# Exploring a nanobody interface with a Bacillales reverse transcriptase-like protein

The target was a reverse transcriptase-like protein from Bacillales, or possibly one domain of it: MEVFVDGASAGNPGPSGAGIVLKAEGIYEQFAIPLAVMTNHEAEFIAIKLGLEEAIKKQATLIRLYSDSKVAIEAIHKRHAKNPLFKPHLEAILEMADSFELFFAEWRNVSQNKQADQLARQAIKKQKQPGVK

The starting binder was this nanobody: QVQLVESGGGLVQAGGSLRLSCAASGFTISDRASGWYRQAPGKEREFVAAILGSEDSTYYADSVKGRFTISRDNAKNTVYLQMNSLKPEDTAVYYCAVKREGRGSRGGGYLYWGQGTQVTVSS

Predicted starting complex, target first:
Amino acid sequence: MEVFVDGASAGNPGPSGAGIVLKAEGIYEQFAIPLAVMTNHEAEFIAIKLGLEEAIKKQATLIRLYSDSKVAIEAIHKRHAKNPLFKPHLEAILEMADSFELFFAEWRNVSQNKQADQLARQAIKKQKQPGVK
Amino acid sequence: QVQLVESGGGLVQAGGSLRLSCAASGFTISDRASGWYRQAPGKEREFVAAILGSEDSTYYADSVKGRFTISRDNAKNTVYLQMNSLKPEDTAVYYCAVKREGRGSRGGGYLYWGQGTQVTVSS
């Protein structure tokens, strides 16, 4: 299963969103998930966490994760993050990653991640809805 | 000691074939998820093929489907990549990877990695 994720923020910090695309044989699903006020880097880590959670719900066994966040991809490869704001997200990500039969985290240019980027931006726009926490 | 050793790389003309081997020592590859990855100079590693679990389900990158075949020989403790109809775009260092037991380590993640074998496809 291919998992494309993007985190976006309207400010630094600002209203944020996660975009997720799941691709596999017979599966093509898209998610635009509004997030709380946060930085773009936090949104990127949370987008990865949410994308892997959706992949687990699909009972996926081989994961190819794509993100345009070098910070997040490097943290996954090193299994370490210096920033304490990222550590709990990274720990959840690594726990899920270790649960798959095969897991790859790969950096991709924004042009190769356009749909996830559009979904993240759509999720920010949804925050005009009443009752957002 | 755990080792993965790739072999079978080399220089080949476009349209040619190569068979890569990945011999494991210090552990058994039976029922372990295994894969092949490649890295061209100045690029990130990219997925090529995987063979999963005891079911031997196979997966391929779109760029290699129908040209490459992953297989496993448990008696020889070896994973293979048969590469047919090779293109200049297939030029890279090819790495074998096999899933580790337990949690991953720094820099390696959750996989054992081989040293890589060079494949060069001339036009």

The site centred on the target's strand residues L62, R64 and L102 through F104, with a loop and a helix end alongside. The nanobody's framework residues Y37 and F47 lay against target F104, while its L52, in CDR2, met L62, E101 and L102. From CDR3, K99 hydrogen-bonded to the target backbone at D98 and F100.

All structures and binding effects here were computed, and none was measured. Numbering runs sequentially along each chain, without an antibody scheme. Every mutation was made in the nanobody and compared with the baseline, the best design up to that point.

## 1. R106S

R106S left predicted binding essentially unchanged. Neither arginine nor serine made lasting contact with the target from this CDR3 position, which may explain the indifference. The baseline stayed.

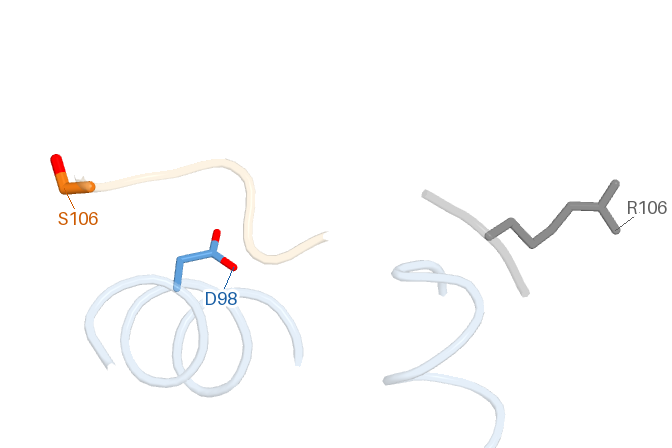
R106S near target D98, with the old binder overlaid on the new pose, the old side chain gray, the new one orange and target residues blue. Throughout, dashed lines are the polar contacts of just the one model drawn; the text goes by what most predictions agree on, which may be fewer bonds.

## 2. Y110N

With Y110N, also in CDR3, predicted affinity rose. Tyrosine had rested against target F103, whereas asparagine only brushed R79, A97, D98 and F103. Elsewhere, nanobody R45 gained a backbone hydrogen bond with target R108. A smaller side chain may have let the binder settle more comfortably. This became the baseline.

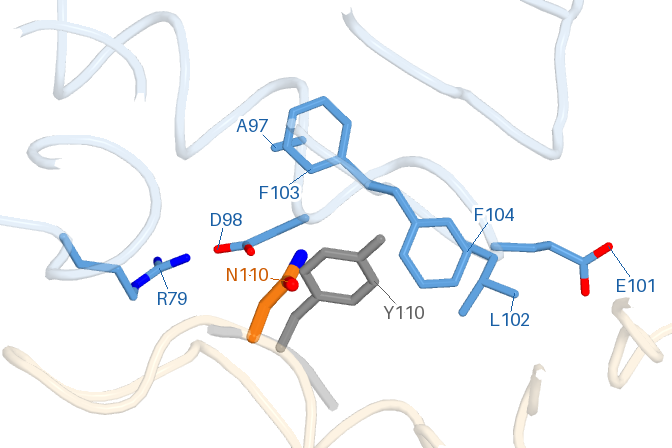
Y110N with target R79, A97, D98 and F103.

## 3. G108Y

The predicted effect of G108Y was negative, and it was dropped. Glycine at this CDR3 position had no steady partner, while tyrosine reached target H77. The added contact did not explain the loss.

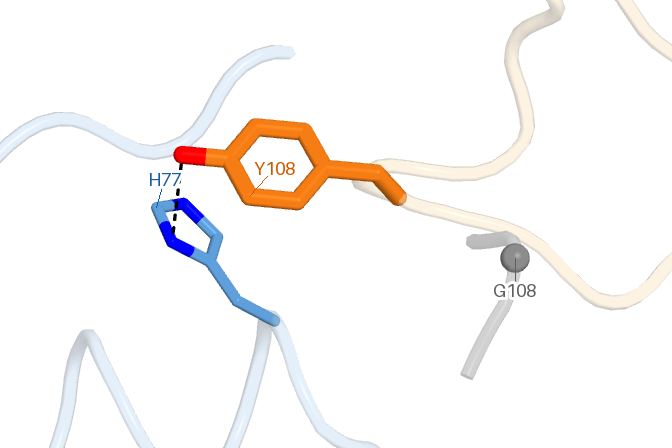
G108Y and target H77, with the old binder overlaid on the new pose.

## 4. G108R

G108R improved predicted binding and was carried forward. Arginine only grazed target R79, but nanobody N110 gained a hydrogen bond to target D98. The benefit may therefore have been indirect, through the way the loop sat.

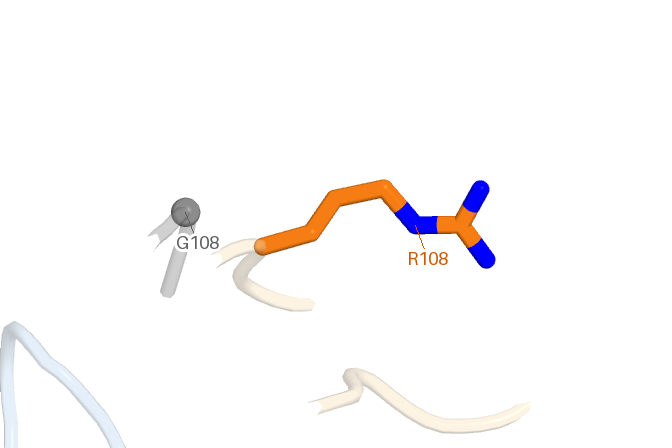
G108R, with no target residue close enough to draw.

## 5. N110Y

Restoring tyrosine with N110Y lowered predicted affinity. The hydrogen bond to target D98 gave way to one with R79, and the ring lay against R79, A97 and F103. Nanobody K99 also gained contact with target E101. Even so, asparagine had now beaten tyrosine in two backgrounds, suggesting that a bulky ring suited this spot poorly. N110 stayed.

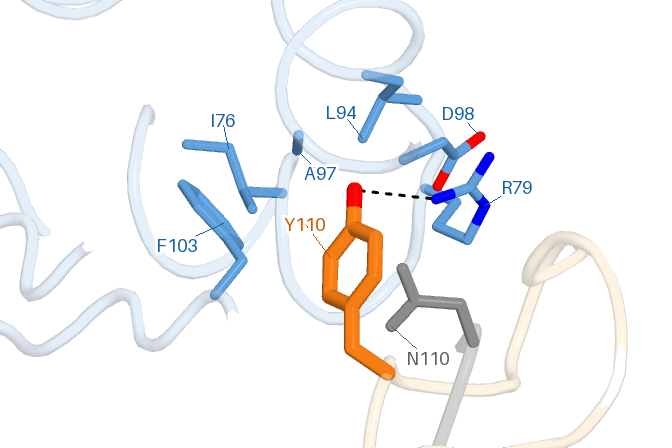
N110Y among target R79, A97, D98 and F103.

## 6. G104A

G104A made no clear difference to predicted binding and was not kept. In this part of CDR3, glycine's backbone hydrogen bond to target R79 was replaced by alanine's contact with the same residue. A methyl group seemed tolerable.

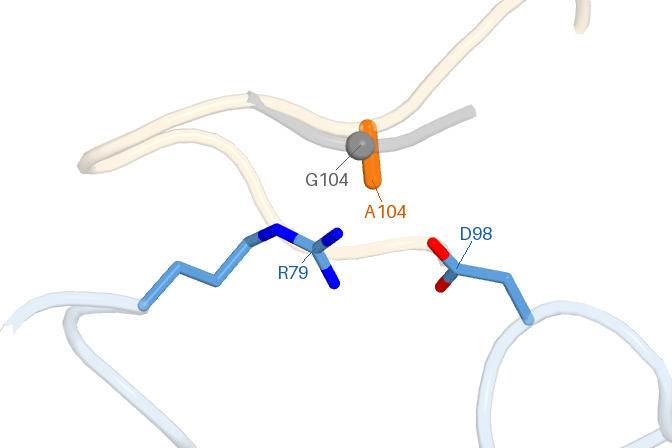
G104A beside target R79 and D98.

## 7. R103I

The R103I variant was predicted to bind more weakly. This CDR3 arginine had leaned against target D98, but isoleucine merely skimmed R79. Nanobody G104 lost its bond to target R79, and nanobody R106 lost contact with target H80. A positive charge near the aspartate may have helped position the loop, so R103 remained.

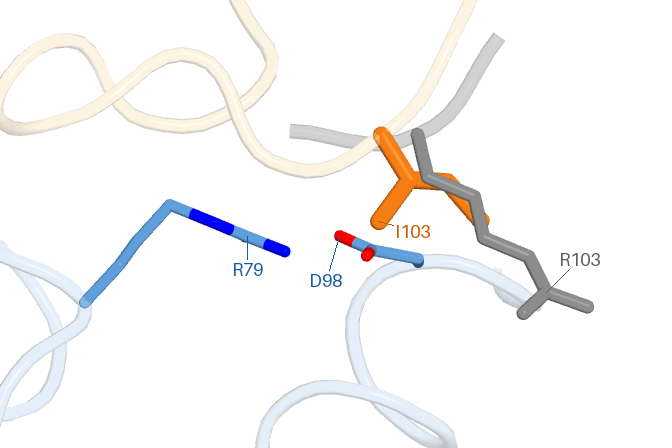
R103I with target R79 and D98.

## 8. L111A

Predicted affinity fell sharply with L111A, which was discarded. The CDR3 leucine had only lightly touched target L102 and F103, yet the alanine variant could not be placed reliably on the target. Perhaps leucine supported the loop's shape or shielded this hydrophobic patch.

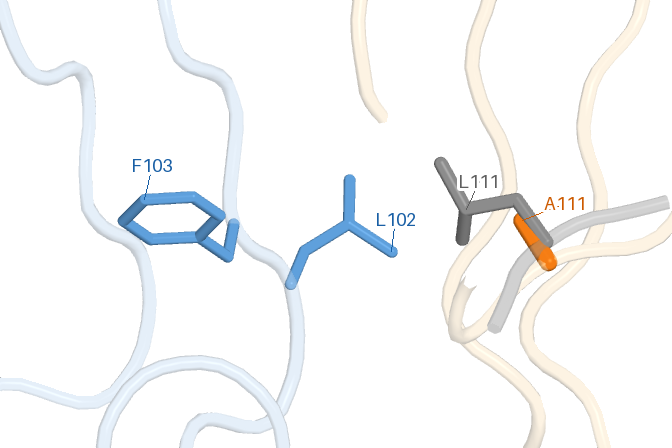
L111A beside target L102 and F103.

## 9. G104Q

G104Q reduced predicted binding, leaving the baseline in place. The backbone hydrogen bond to target R79 survived, but nanobody N110 lost its bond to target D98. Since alanine had been tolerated, glutamine's greater length may have disturbed the loop.

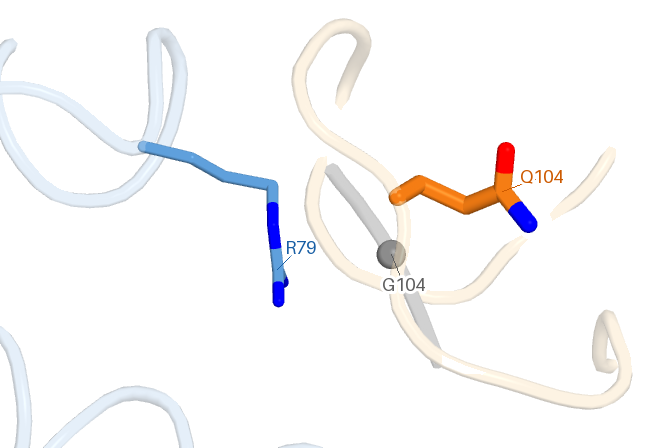
G104Q beside target R79.

## 10. S105R and R106P

Together, the CDR3 mutations S105R and R106P had a negative predicted effect. Position 105 still only grazed target R79. Position 106 exchanged contact with target H80 for glancing approaches to H77, K78 and R79. Nanobody G107 moved its backbone hydrogen bond from target K78 to H77, and N110 lost its bond to target D98. Neither mutation could be blamed alone, and both were dropped.

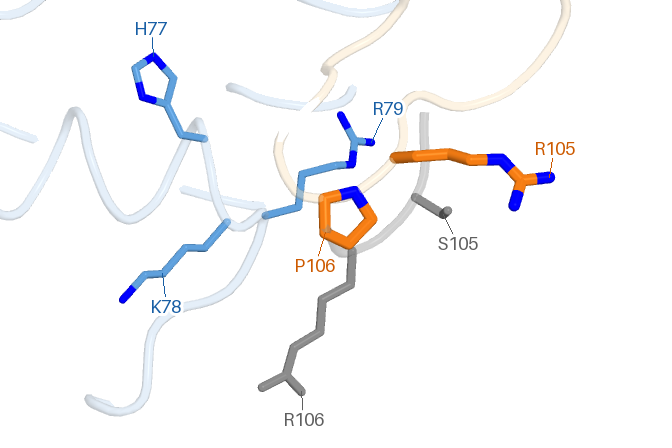
S105R and R106P near target H77, K78 and R79, with the old binder overlaid on the new pose.

## 11. R103Y

With R103Y, predicted affinity fell, so arginine stayed. Both side chains lay against target D98, but tyrosine offered no positive charge. Alongside the isoleucine result, this suggested that charge mattered more than simple contact.

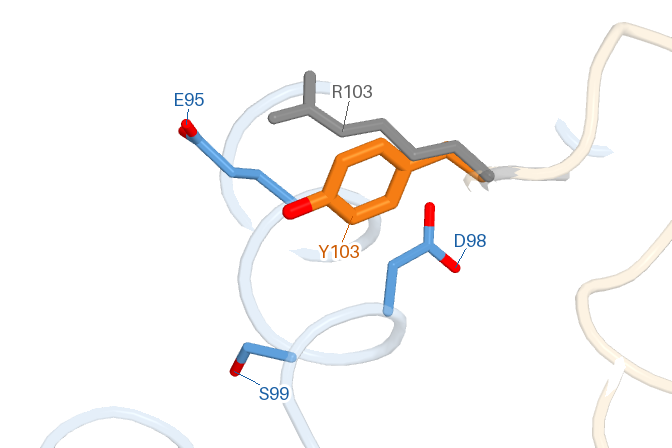
R103Y with target E95, D98 and S99.

## 12. A33G

A33G, in CDR1, was predicted to bind more tightly and became the baseline. Alanine had pressed against target E101 and L102, which glycine scarcely reached. Meanwhile, nanobody L52 gained contact with target T61, and N110 bonded to the backbone of target A97. Removing the methyl group may have let neighbouring residues seat better.

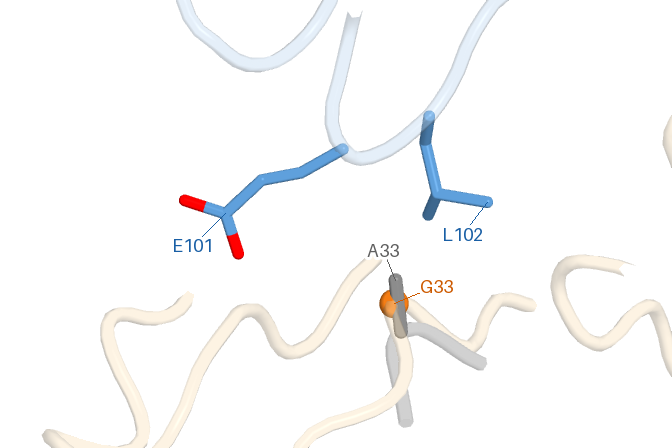
A33G facing target E101 and L102.

## 13. S34I and N110P

Combining S34I in CDR1 with N110P in CDR3 raised predicted affinity. Isoleucine, like serine, only brushed target L102. Proline gave up the hydrogen bond to target A97 and rested against R79.

The pose also shifted. Nanobody G33 and F47 gained backbone hydrogen bonds with target E101 and E106, respectively. Nanobody R45 moved against target F104, losing its salt bridge with E106 and its bond with target R108, while nanobody A50 drew back from target L62. Proline's rigidity or isoleucine's preference for strands might have helped, but their effects could not be separated. Both were carried forward.

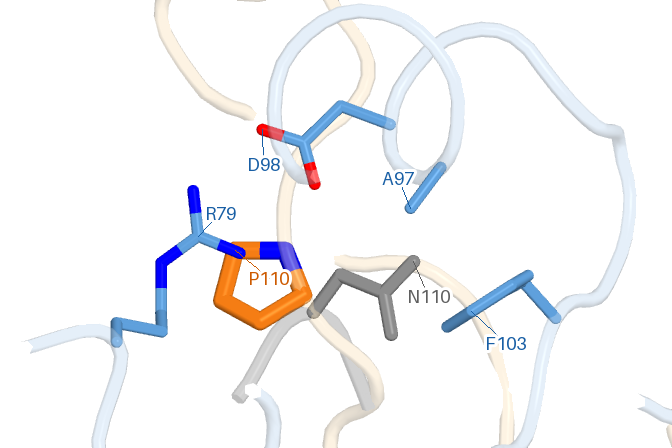
N110P with target R79, A97, D98 and F103.

## 14. G104R

G104R greatly reduced predicted binding and was rejected. Glycine had been just within reach of target D98, whereas arginine found no steady partner. Nanobody K99 lost contact with target L102, and nanobody R108 lost its hold on target S99 and F100. As with glutamine, a long side chain appeared to unsettle other CDR3 contacts.

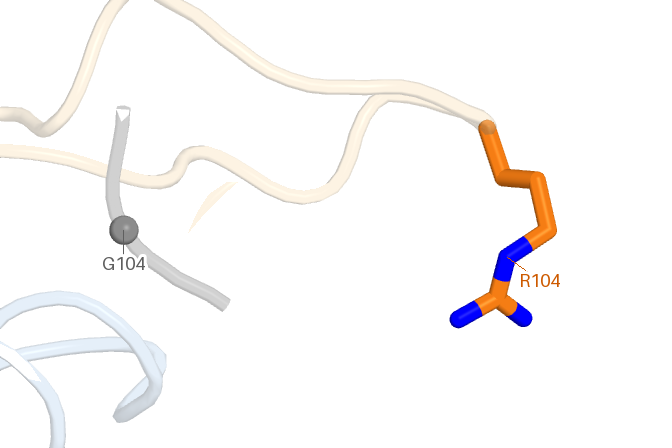
G104R, with the old binder overlaid on the new pose and no target residue close enough to draw.

## 15. V98F

The V98F variant was predicted to bind more weakly. Valine, at the base of CDR3, had no steady target contact. Phenylalanine grazed target L102, and nanobody K99 gained contact with target F100. These changes did not account for the decline. Valine stayed.

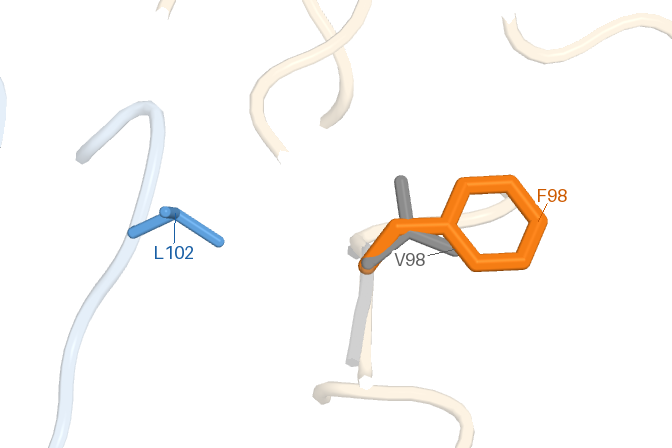
V98F near target L102.

## 16. A50L

For A50L, in CDR2, the predicted effect was strongly negative. Alanine had sat at the edge of contact with target L62 and L102, and leucine yielded no dependable pose. There was probably too little room for it, and the baseline stood.

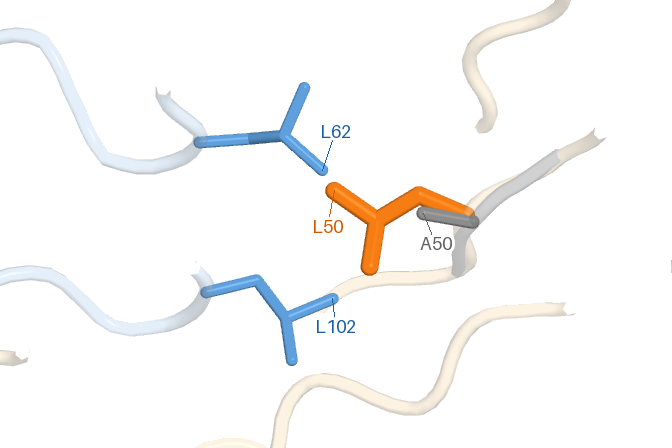
A50L against target L62 and L102, with the variant overlaid on the earlier design's pose.

## What the predictions favor

The best design came from trial 13 and carried A33G, S34I, G108R and N110P. It was predicted to bind far more tightly than the start, with a confidently modelled interface.

Its sequence was: QVQLVESGGGLVQAGGSLRLSCAASGFTISDRGIGWYRQAPGKEREFVAAILGSEDSTYYADSVKGRFTISRDNAKNTVYLQMNSLKPEDTAVYYCAVKREGRGSRGRGPLYWGQGTQVTVSS

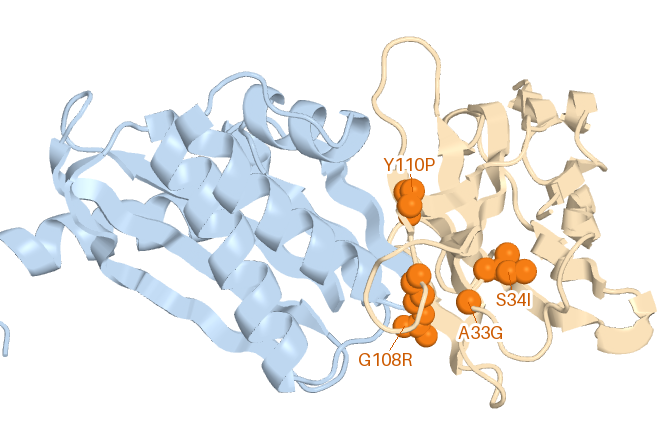
The final complex, with the target pale blue, the binder pale orange and side chains that differ from the start as orange spheres.

The predictions favored a binder that covered the target's hydrophobic strand surface. Nanobody Y37, R45, L111 and W113 gathered around target F104, while F47 and L52 covered L62. Hydrogen bonds secured the margins: nanobody G33 and G53 reached target E101, and the long, basic K99 and R108 engaged the target backbone from A97 to F100. Many of these positions were never varied, so their roles rested on the models alone.

On the nanobody, the predictions favored small residues at 33, 50 and 104, arginine at 103 and 108, valine at 98 and leucine at 111. At 110, they favored something compact, either asparagine or, together with I34, proline. The changes to avoid were aromatic rings at 98, 103, 108 and 110, added bulk at 50, long side chains at 104 and trimming L111, even where the original residue seemed hardly to reach the target.